The target was a SnoaL-like domain-containing protein: MSDSQRLWTNYAACWSADPDERLAALGAVAVEDVAYRDPGTEVGGLTELAAYMAGFAGAFPGHRFRIDEVVEHHDRSLARWTQLGEQDEPALAGVSTALHRDGRLADITGFFLPA

The starting nanobody, numbered sequentially along its chain, was: QVQLQESGGGLVQAGGSLRLSCAASGRTFSTYFMGWYRQAPGKEREFVATILTENLIKYADSVKGRFTISRDNAKNTVYLQMNSLKPEDTAVYYCAARGYAPSGGPLTDPSSYKYWGQGTQVTVSS

This is the structural model for those sequences.
């Protein structure tokens, strides 16, 4: 498993992490001043991103993200992912890109892929 | 600017059906939850249904099995098929849209929706 694949897998797990563990887990994979964007939001820093992840957990109880594929070059990577429901049914698919800094995710952009 | 426009409301007998439409303009909503809330006189606005994709739909318990939400992203439109209507379904129905997660909390909380239509009256007579 590549370093980028491990980072993305651990990052994805933050979206369904226990609330009292989420911020620490996120800090292990993302820099303190991380930027995050998807079609619905733009947030900055570990605290804001962790709060956004908590909102996901509240909106989609029992859902999680699975990382399907990671590619990388230079200081950046792309992850293909699937949002899984409570019975592991696929609910949404997408891709996210990231810039890396100091071995962690620094600037994350997510896209939803239409069916 | 951005507009959500409901249509399809009216008067219907109990047991009957209606189909509501909500056409959005001024932006594309294909990556937004679009849904329906309703408000009866003297009551708070109540969640009815919301959809992002065919695999990401939520219904209020009171309408499950009777109402079906769907969307056509090419037309920027969301629909609510209402079957087996009851007098208790009488309300103004509002179309609403919000970003994916978590622009303001649970999908069932009206404060989490940024965009709203003007509403369409549904009256179910006994």
């Amino acid at each position: 498993m590549s370093d980028s694949q491990r980072l993305w897998t651990n990052y994805a797990a933050c979206w369904s992490a226990d609330p009292d563990e989420r911020l620490a887990a996120l800090g292990a994979v993302a820099v303190e001043d991380v930027a995050y964007r998807d079609p619905g939001t733009e947030v900055g820093g570990l605290t804001e991103l962790a709060a956004y992840m908590a909102g996901f957990a509240g909106a989609f109880p029992g859902h999680r993200f699975r990382i399907d594929e990671v590619v990388e070059h230079h200081d950046r990577s792309l992850a293909r992912w699937t949002q899984l429901g409570e019975q592991d049914e696929p609910a949404l698919a997408g891709v996210s890109t990231a810039l890396h800094r100091d071995g962690r995710l620094a600037d994350i952009t997510g896209f939803f892929l239409p069916a | 600017q951005v507009q959500l426009q409901e249509s399809g409301g009216g008067l219907v007998q109990a047991g009957g059906s209606l189909r509501l439409s909500c056409a959005a303009s001024g932006r594309t909503f294909s990556t937004y939850f679009m849904g329906w809330y309703r408000q009866a006189p003297g009551k708070e606005r109540e969640f009815v249904a919301t959809i992002l994709t065919e695999n990401l739909i939520k219904y209020a318990d009171s309408v499950k099995g009777r109402f079906t939400i769907s969307r056509d992203n090419a037309k920027n439109t969301v629909y609510l098929q209402m079957n087996s209507l009851k007098p208790e379904d009488t309300a103004v129905y509002y179309c609403a849209a919000r970003g994916y997660a978590p622009s303001g909390g649970p999908l069932t909380d009206p404060s989490s929706y940024k965009y709203w239509g003007q509403g369409t009256q549904v009256t179910v007579s006994s």

All structures and binding effects reported here were predicted computationally and are not experimental findings.

The substitution p.Tyr100Thr, in the binder's CDR3, was flagged for a predicted loss of affinity. It exchanged an aromatic ring for a short polar side chain. Neither design could be placed reliably on the target, so contacts could not explain the loss, and the starting design remained the parent.

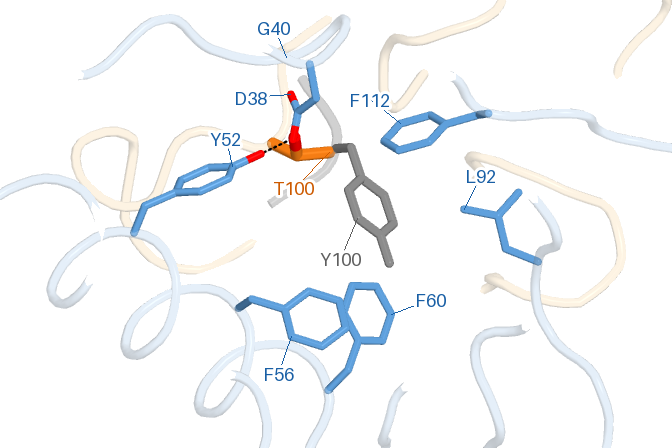
The p.Tyr100Thr site, with the old side chain in gray, the new one in orange and target residues, including Tyr52, Phe56 and Phe60, in blue. Only one of the repeated predictions is pictured each time, with dashes for its possible hydrogen bonds; only those that persist from model to model count as bonds in the text.

The CDR2 mutant p.Leu56Asp was compared with the parent and predicted to bind worse. A hydrophobic side chain had become a charged one, but the binding mode was still uncertain and offered no explanation. The mutant was discarded.

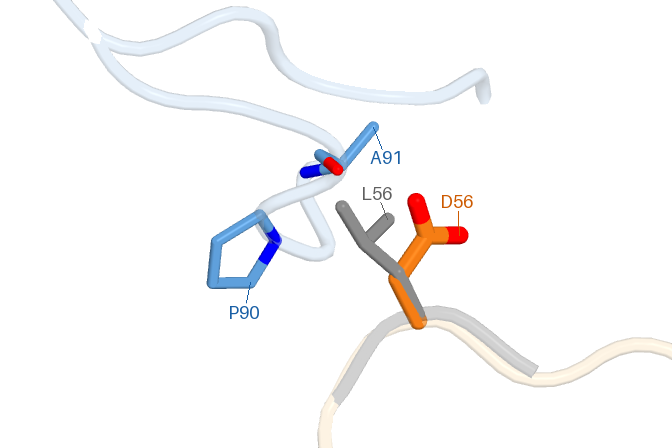
The p.Leu56Asp site with target Pro90 and Ala91, the parent superposed on the mutant's pose.

Binding was evaluated for p.Tyr100Trp, which was predicted to help. The nanobody now adopted a defined position, with Trp100 lying against target Trp15, Tyr52, Phe56, Phe60, Phe65, Leu92 and Phe112 and hydrogen bonding to target Gln83. The indole probably suited this largely aromatic pocket because it offered more nonpolar surface than tyrosine or threonine while retaining a hydrogen-bond donor. This mutant became the parent.

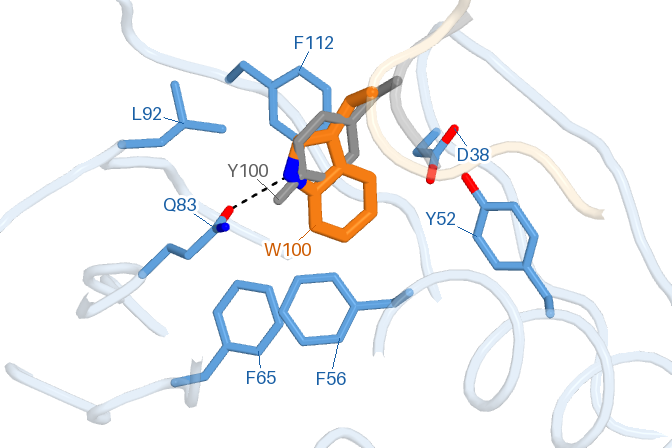
The p.Tyr100Trp site among target residues including Tyr52, Phe56, Phe65 and Gln83.

For p.Leu107Trp, also in CDR3, the prediction was a loss of affinity. Leu107 had only grazed target Ala59, whereas tryptophan rested against it and hydrogen bonded to its backbone. These added contacts did not account for the decline, and the parent was kept.

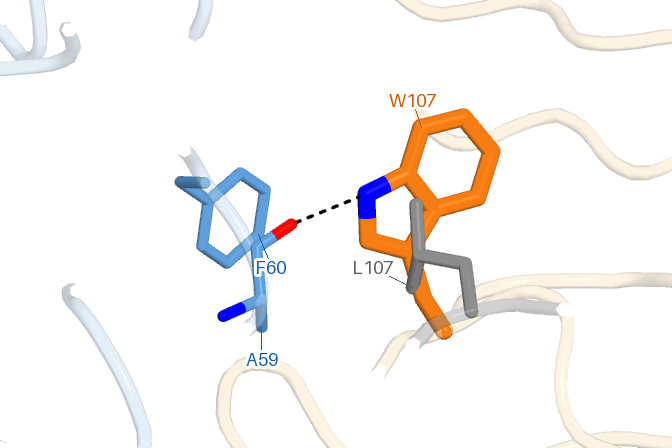
The p.Leu107Trp site with target Ala59 and Phe60.

Set against the parent, the CDR3 mutant p.Trp100Arg/p.Ala101Arg/p.Ser103Pro was predicted to bind worse. In the parent, Trp100 had filled the pocket, Ala101 had lain against target Tyr52 and Phe56, and Ser103 had brushed target Ala51 and Tyr52. The mutant had no dependable placement and was dropped. Two positive charges plausibly suited this nonpolar surface poorly, although no substitution was isolated.

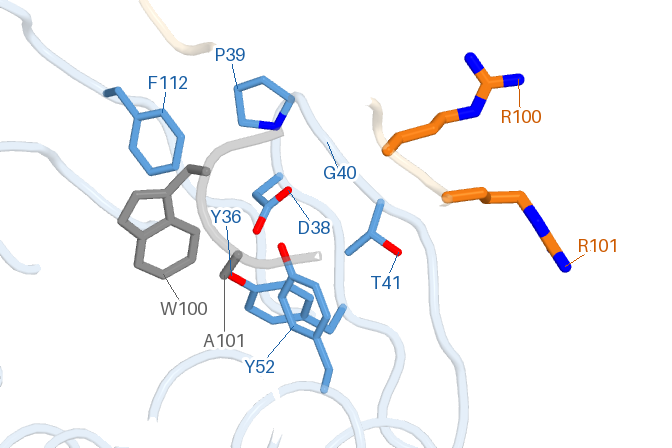
The p.Trp100Arg/p.Ala101Arg sites, superposed on the parent's pose, with target residues including Asp38, Tyr52 and Phe112.

On evaluation, p.Leu52Phe in CDR2 neither helped nor hurt predicted binding. Leucine had scarcely reached target Leu92, while the larger ring met both Leu92 and Phe112. The extra hydrophobic contact brought no evident benefit, and the parent was unchanged.

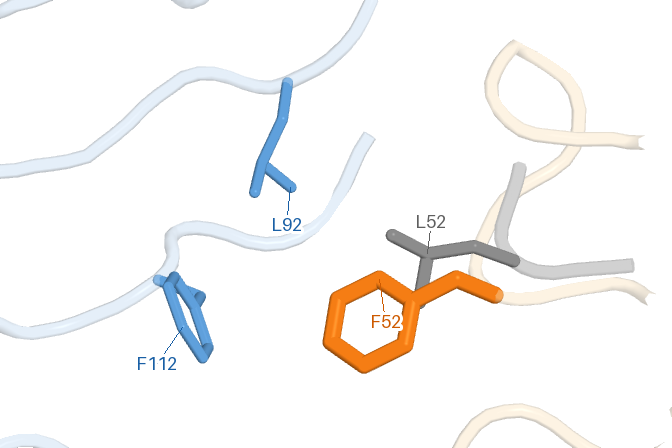
The p.Leu52Phe site with target Leu92 and Phe112.

The CDR1 substitution p.Phe33Leu was flagged as making little difference to predicted affinity. Phe33 had rested against target Phe60, which the smaller leucine only skimmed, suggesting that this ring contact was dispensable. The parent was again retained.

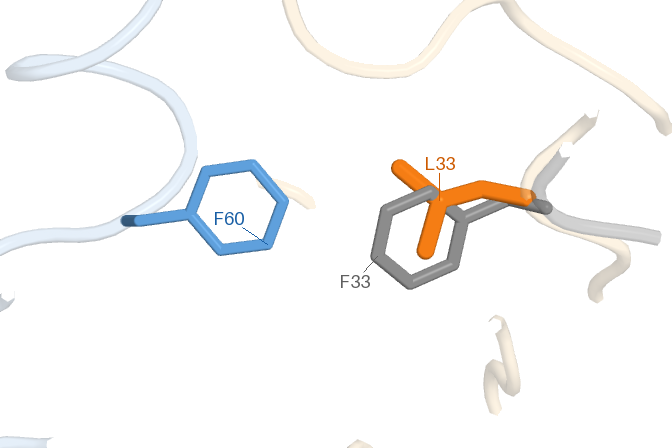
The p.Phe33Leu site with target Phe60.

The CDR3 mutant p.Pro102Gln was assessed against the parent, and its modelled binding was judged better. Proline had made only marginal contact with target Gly55, whereas glutamine formed a hydrogen bond to the backbone of Gly40 in a target loop. That bond, or release of proline's constraint on CDR3, may have produced the gain. The mutant, carrying Trp100 and Gln102, became the parent.

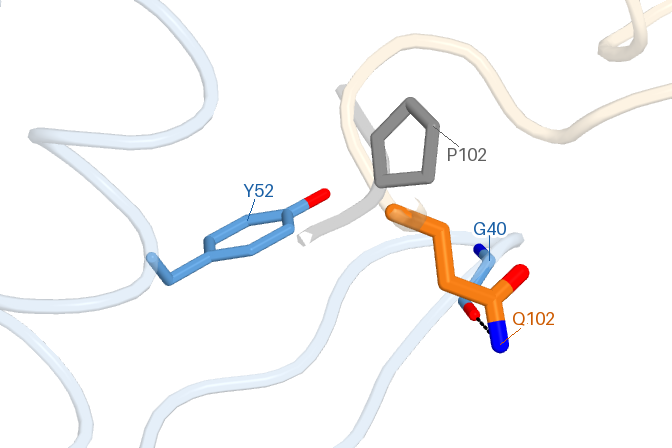
The p.Pro102Gln site with target Gly40 and Tyr52.

Binding was evaluated for p.Leu107Trp in this new background, where it was predicted to hurt severely. Leu107 had again lain at the fringe of target Ala59, but with tryptophan the nanobody could no longer be positioned reliably. No contact could therefore explain the loss, and the mutant was rejected.

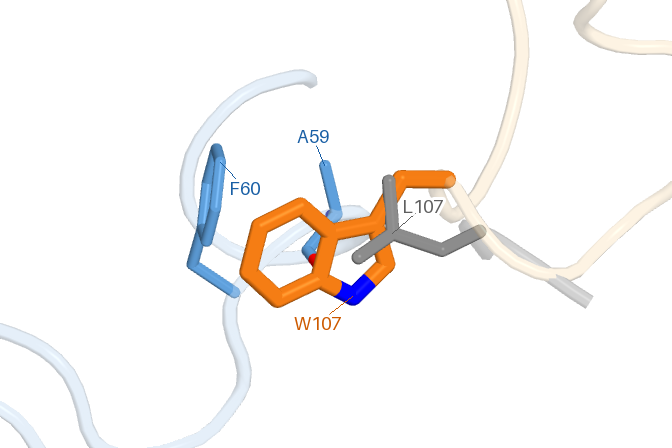
The p.Leu107Trp mutant superposed on the parent's pose, with target Ala59 and Phe60.

The combination p.Phe33Leu/p.Leu52Phe/p.Leu107Trp was flagged for a large predicted gain in affinity. Leu33 preserved the contact with target Phe60, and Phe52 added target Phe112 to the existing contact with Leu92. Where Leu107 had hardly met target Ala59, Trp107 formed a backbone-to-backbone hydrogen bond with it and leaned on Phe60. Elsewhere, binder Pro106 gained contact with target Pro61, while binder Thr31 lost contact with target Phe112.

None of the three substitutions had helped alone, although the first two had been tested only before Gln102 was present. Their effects thus appeared interdependent. One possibility was that the smaller residue at binder position 33 left room for Trp107 beside target Phe60. All three were carried into the new parent.

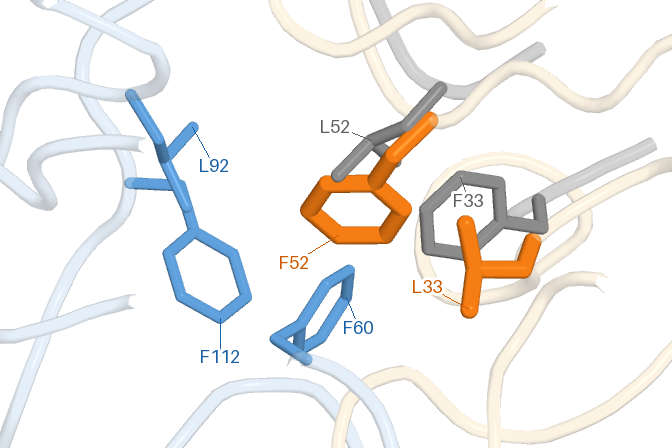
The p.Phe33Leu/p.Leu52Phe sites with target Phe60, Leu92 and Phe112.

Compared with this parent, the CDR3 mutant p.Trp100Tyr/p.Trp107Leu/p.Lys114Asp was predicted to bind worse. Tyr100 kept the hydrogen bond to target Gln83 but no longer reached Trp15, Tyr52 or Phe65. Leu107 contacted target Ala59 and Phe60 without the backbone bond, and binder Leu33 and Pro106 lost their packing. Neither residue at binder position 114 engaged the target consistently. Poorer filling of the pocket and its surroundings was a likely cause, but the contributions could not be separated. The mutant was set aside.

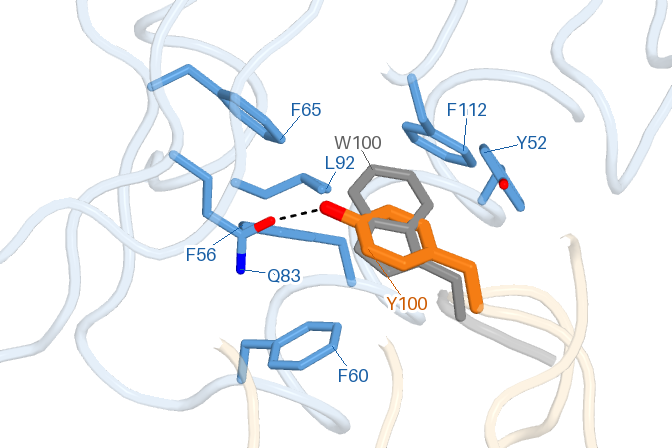
The p.Trp100Tyr site with target residues including Tyr52, Phe56, Phe65 and Gln83.

When p.Ala101Thr was evaluated, it greatly hurt predicted binding. Threonine retained alanine's contacts with target Tyr52 and Phe56 and added a hydrogen bond to Tyr52, so the contacts alone did not explain the result. A branched, polar side chain may have been awkward to bury against this target helix. Alanine was kept.

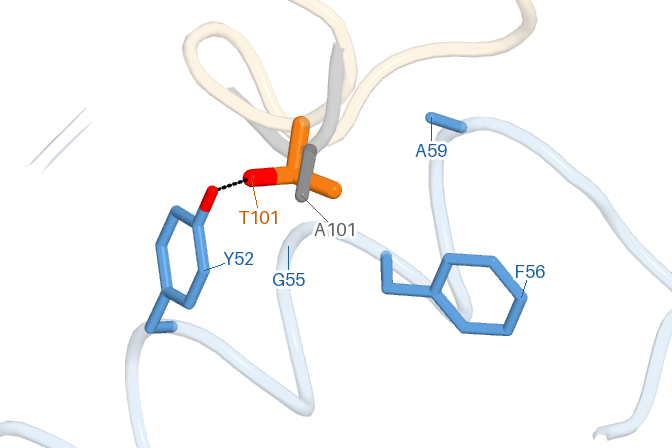
The p.Ala101Thr site with target Tyr52, Gly55, Phe56 and Ala59.

For p.Phe52Val/p.Asn55Asp/p.Ala101Leu, the prediction was a large loss of affinity. In the parent, Phe52 had engaged target Leu92 and Phe112, Asn55 in CDR2 had met target Ala91, and Ala101 had faced the helix. The mutant lacked a credible binding mode and was abandoned. Crowding at position 101 would fit the threonine result, but the missing ring or the new charge could also have been responsible.

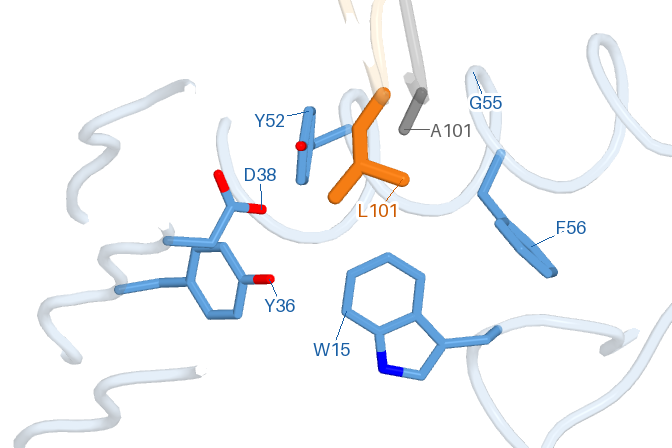
The p.Ala101Leu site, superposed on the parent's pose, with target residues including Tyr52, Gly55 and Phe56.

The mutant p.Ala101Pro/p.Ser103Gly/p.Trp107Leu was weighed against the parent, and its computed binding was judged far worse. Pro101 added target Phe60 to alanine's contacts, Gly103 lost serine's faint contact with target Gly55, and Leu107 lay against target Ala59 without the backbone bond or the Phe60 contact. Binder Trp100 stopped packing against target Trp15 and Tyr52, and binder Pro106 against Pro61. New hydrogen bonds, from the Trp100 backbone to target Tyr52 and from binder Gln102 to the target Gly40 backbone, apparently did not offset a poorer seating of CDR3. The parent was retained.

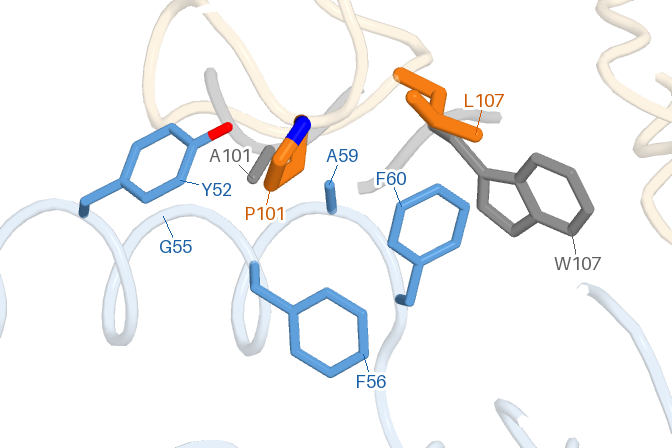
The p.Ala101Pro/p.Trp107Leu sites with target residues including Tyr52, Phe56, Ala59 and Phe60.

Binding was evaluated for p.Gly105Leu in CDR3, which was predicted to hurt. Like glycine, leucine only brushed target Gly58 and Ala59. Binder Glu54 gained contact with target Ala115, and binder Gln102 bonded to the target Gly40 backbone, but binder Pro106 parted from target Pro61. Glycine's flexibility may have been needed to position the neighbouring proline, and the substitution was not adopted.

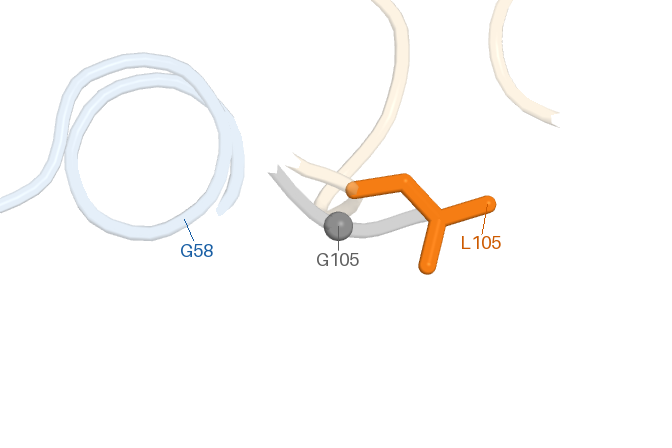
The p.Gly105Leu site with target Gly58.

The best design overall carried p.Phe33Leu/p.Leu52Phe/p.Tyr100Trp/p.Pro102Gln/p.Leu107Trp. It had a confidently modelled interface and was predicted to bind far better than the starting nanobody. Its sequence was: QVQLQESGGGLVQAGGSLRLSCAASGRTFSTYLMGWYRQAPGKEREFVATIFTENLIKYADSVKGRFTISRDNAKNTVYLQMNSLKPEDTAVYYCAARGWAQSGGPWTDPSSYKYWGQGTQVTVSS

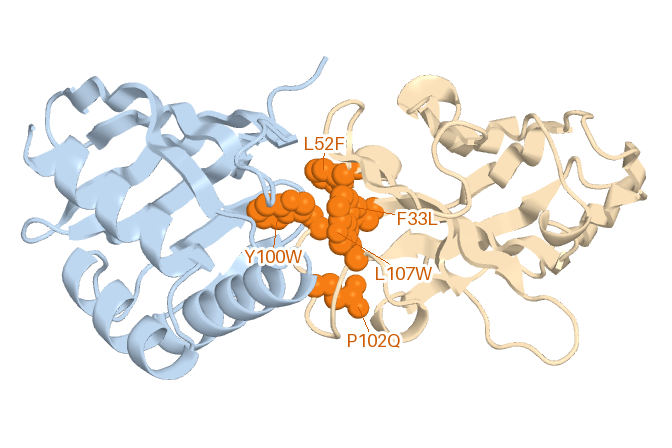
The final complex, with the target in pale blue, the binder in pale orange and the side chains that differ from the start as orange spheres.

Taken together, the predictions favored a largely hydrophobic interface centred on tryptophan at binder position 100, filling the target's aromatic pocket and hydrogen bonding to Gln83, with a small alanine beside it at 101. Around this anchor they favored Leu33, Phe52 and Trp107 as a set, covering target Ala59, Phe60, Leu92 and Phe112. Binder Thr31, Asn55 and Pro106 met target Pro39, Ala91 and Pro61, respectively, while binder Leu56 lay against target Phe60 and Ala91 and shared a backbone hydrogen bond with the latter. Glutamine was preferred to proline at 102, although its bond to target Gly40 was not a steady feature of the final interface, and glycine was preferred to leucine at 105.

The predictions disfavored smaller residues at 100, larger ones at 101, tryptophan at 107 without its companion substitutions, and mutants that brought charge to the nonpolar contact surface. An added hydrogen bond or contact was not in itself a reliable sign of better predicted binding.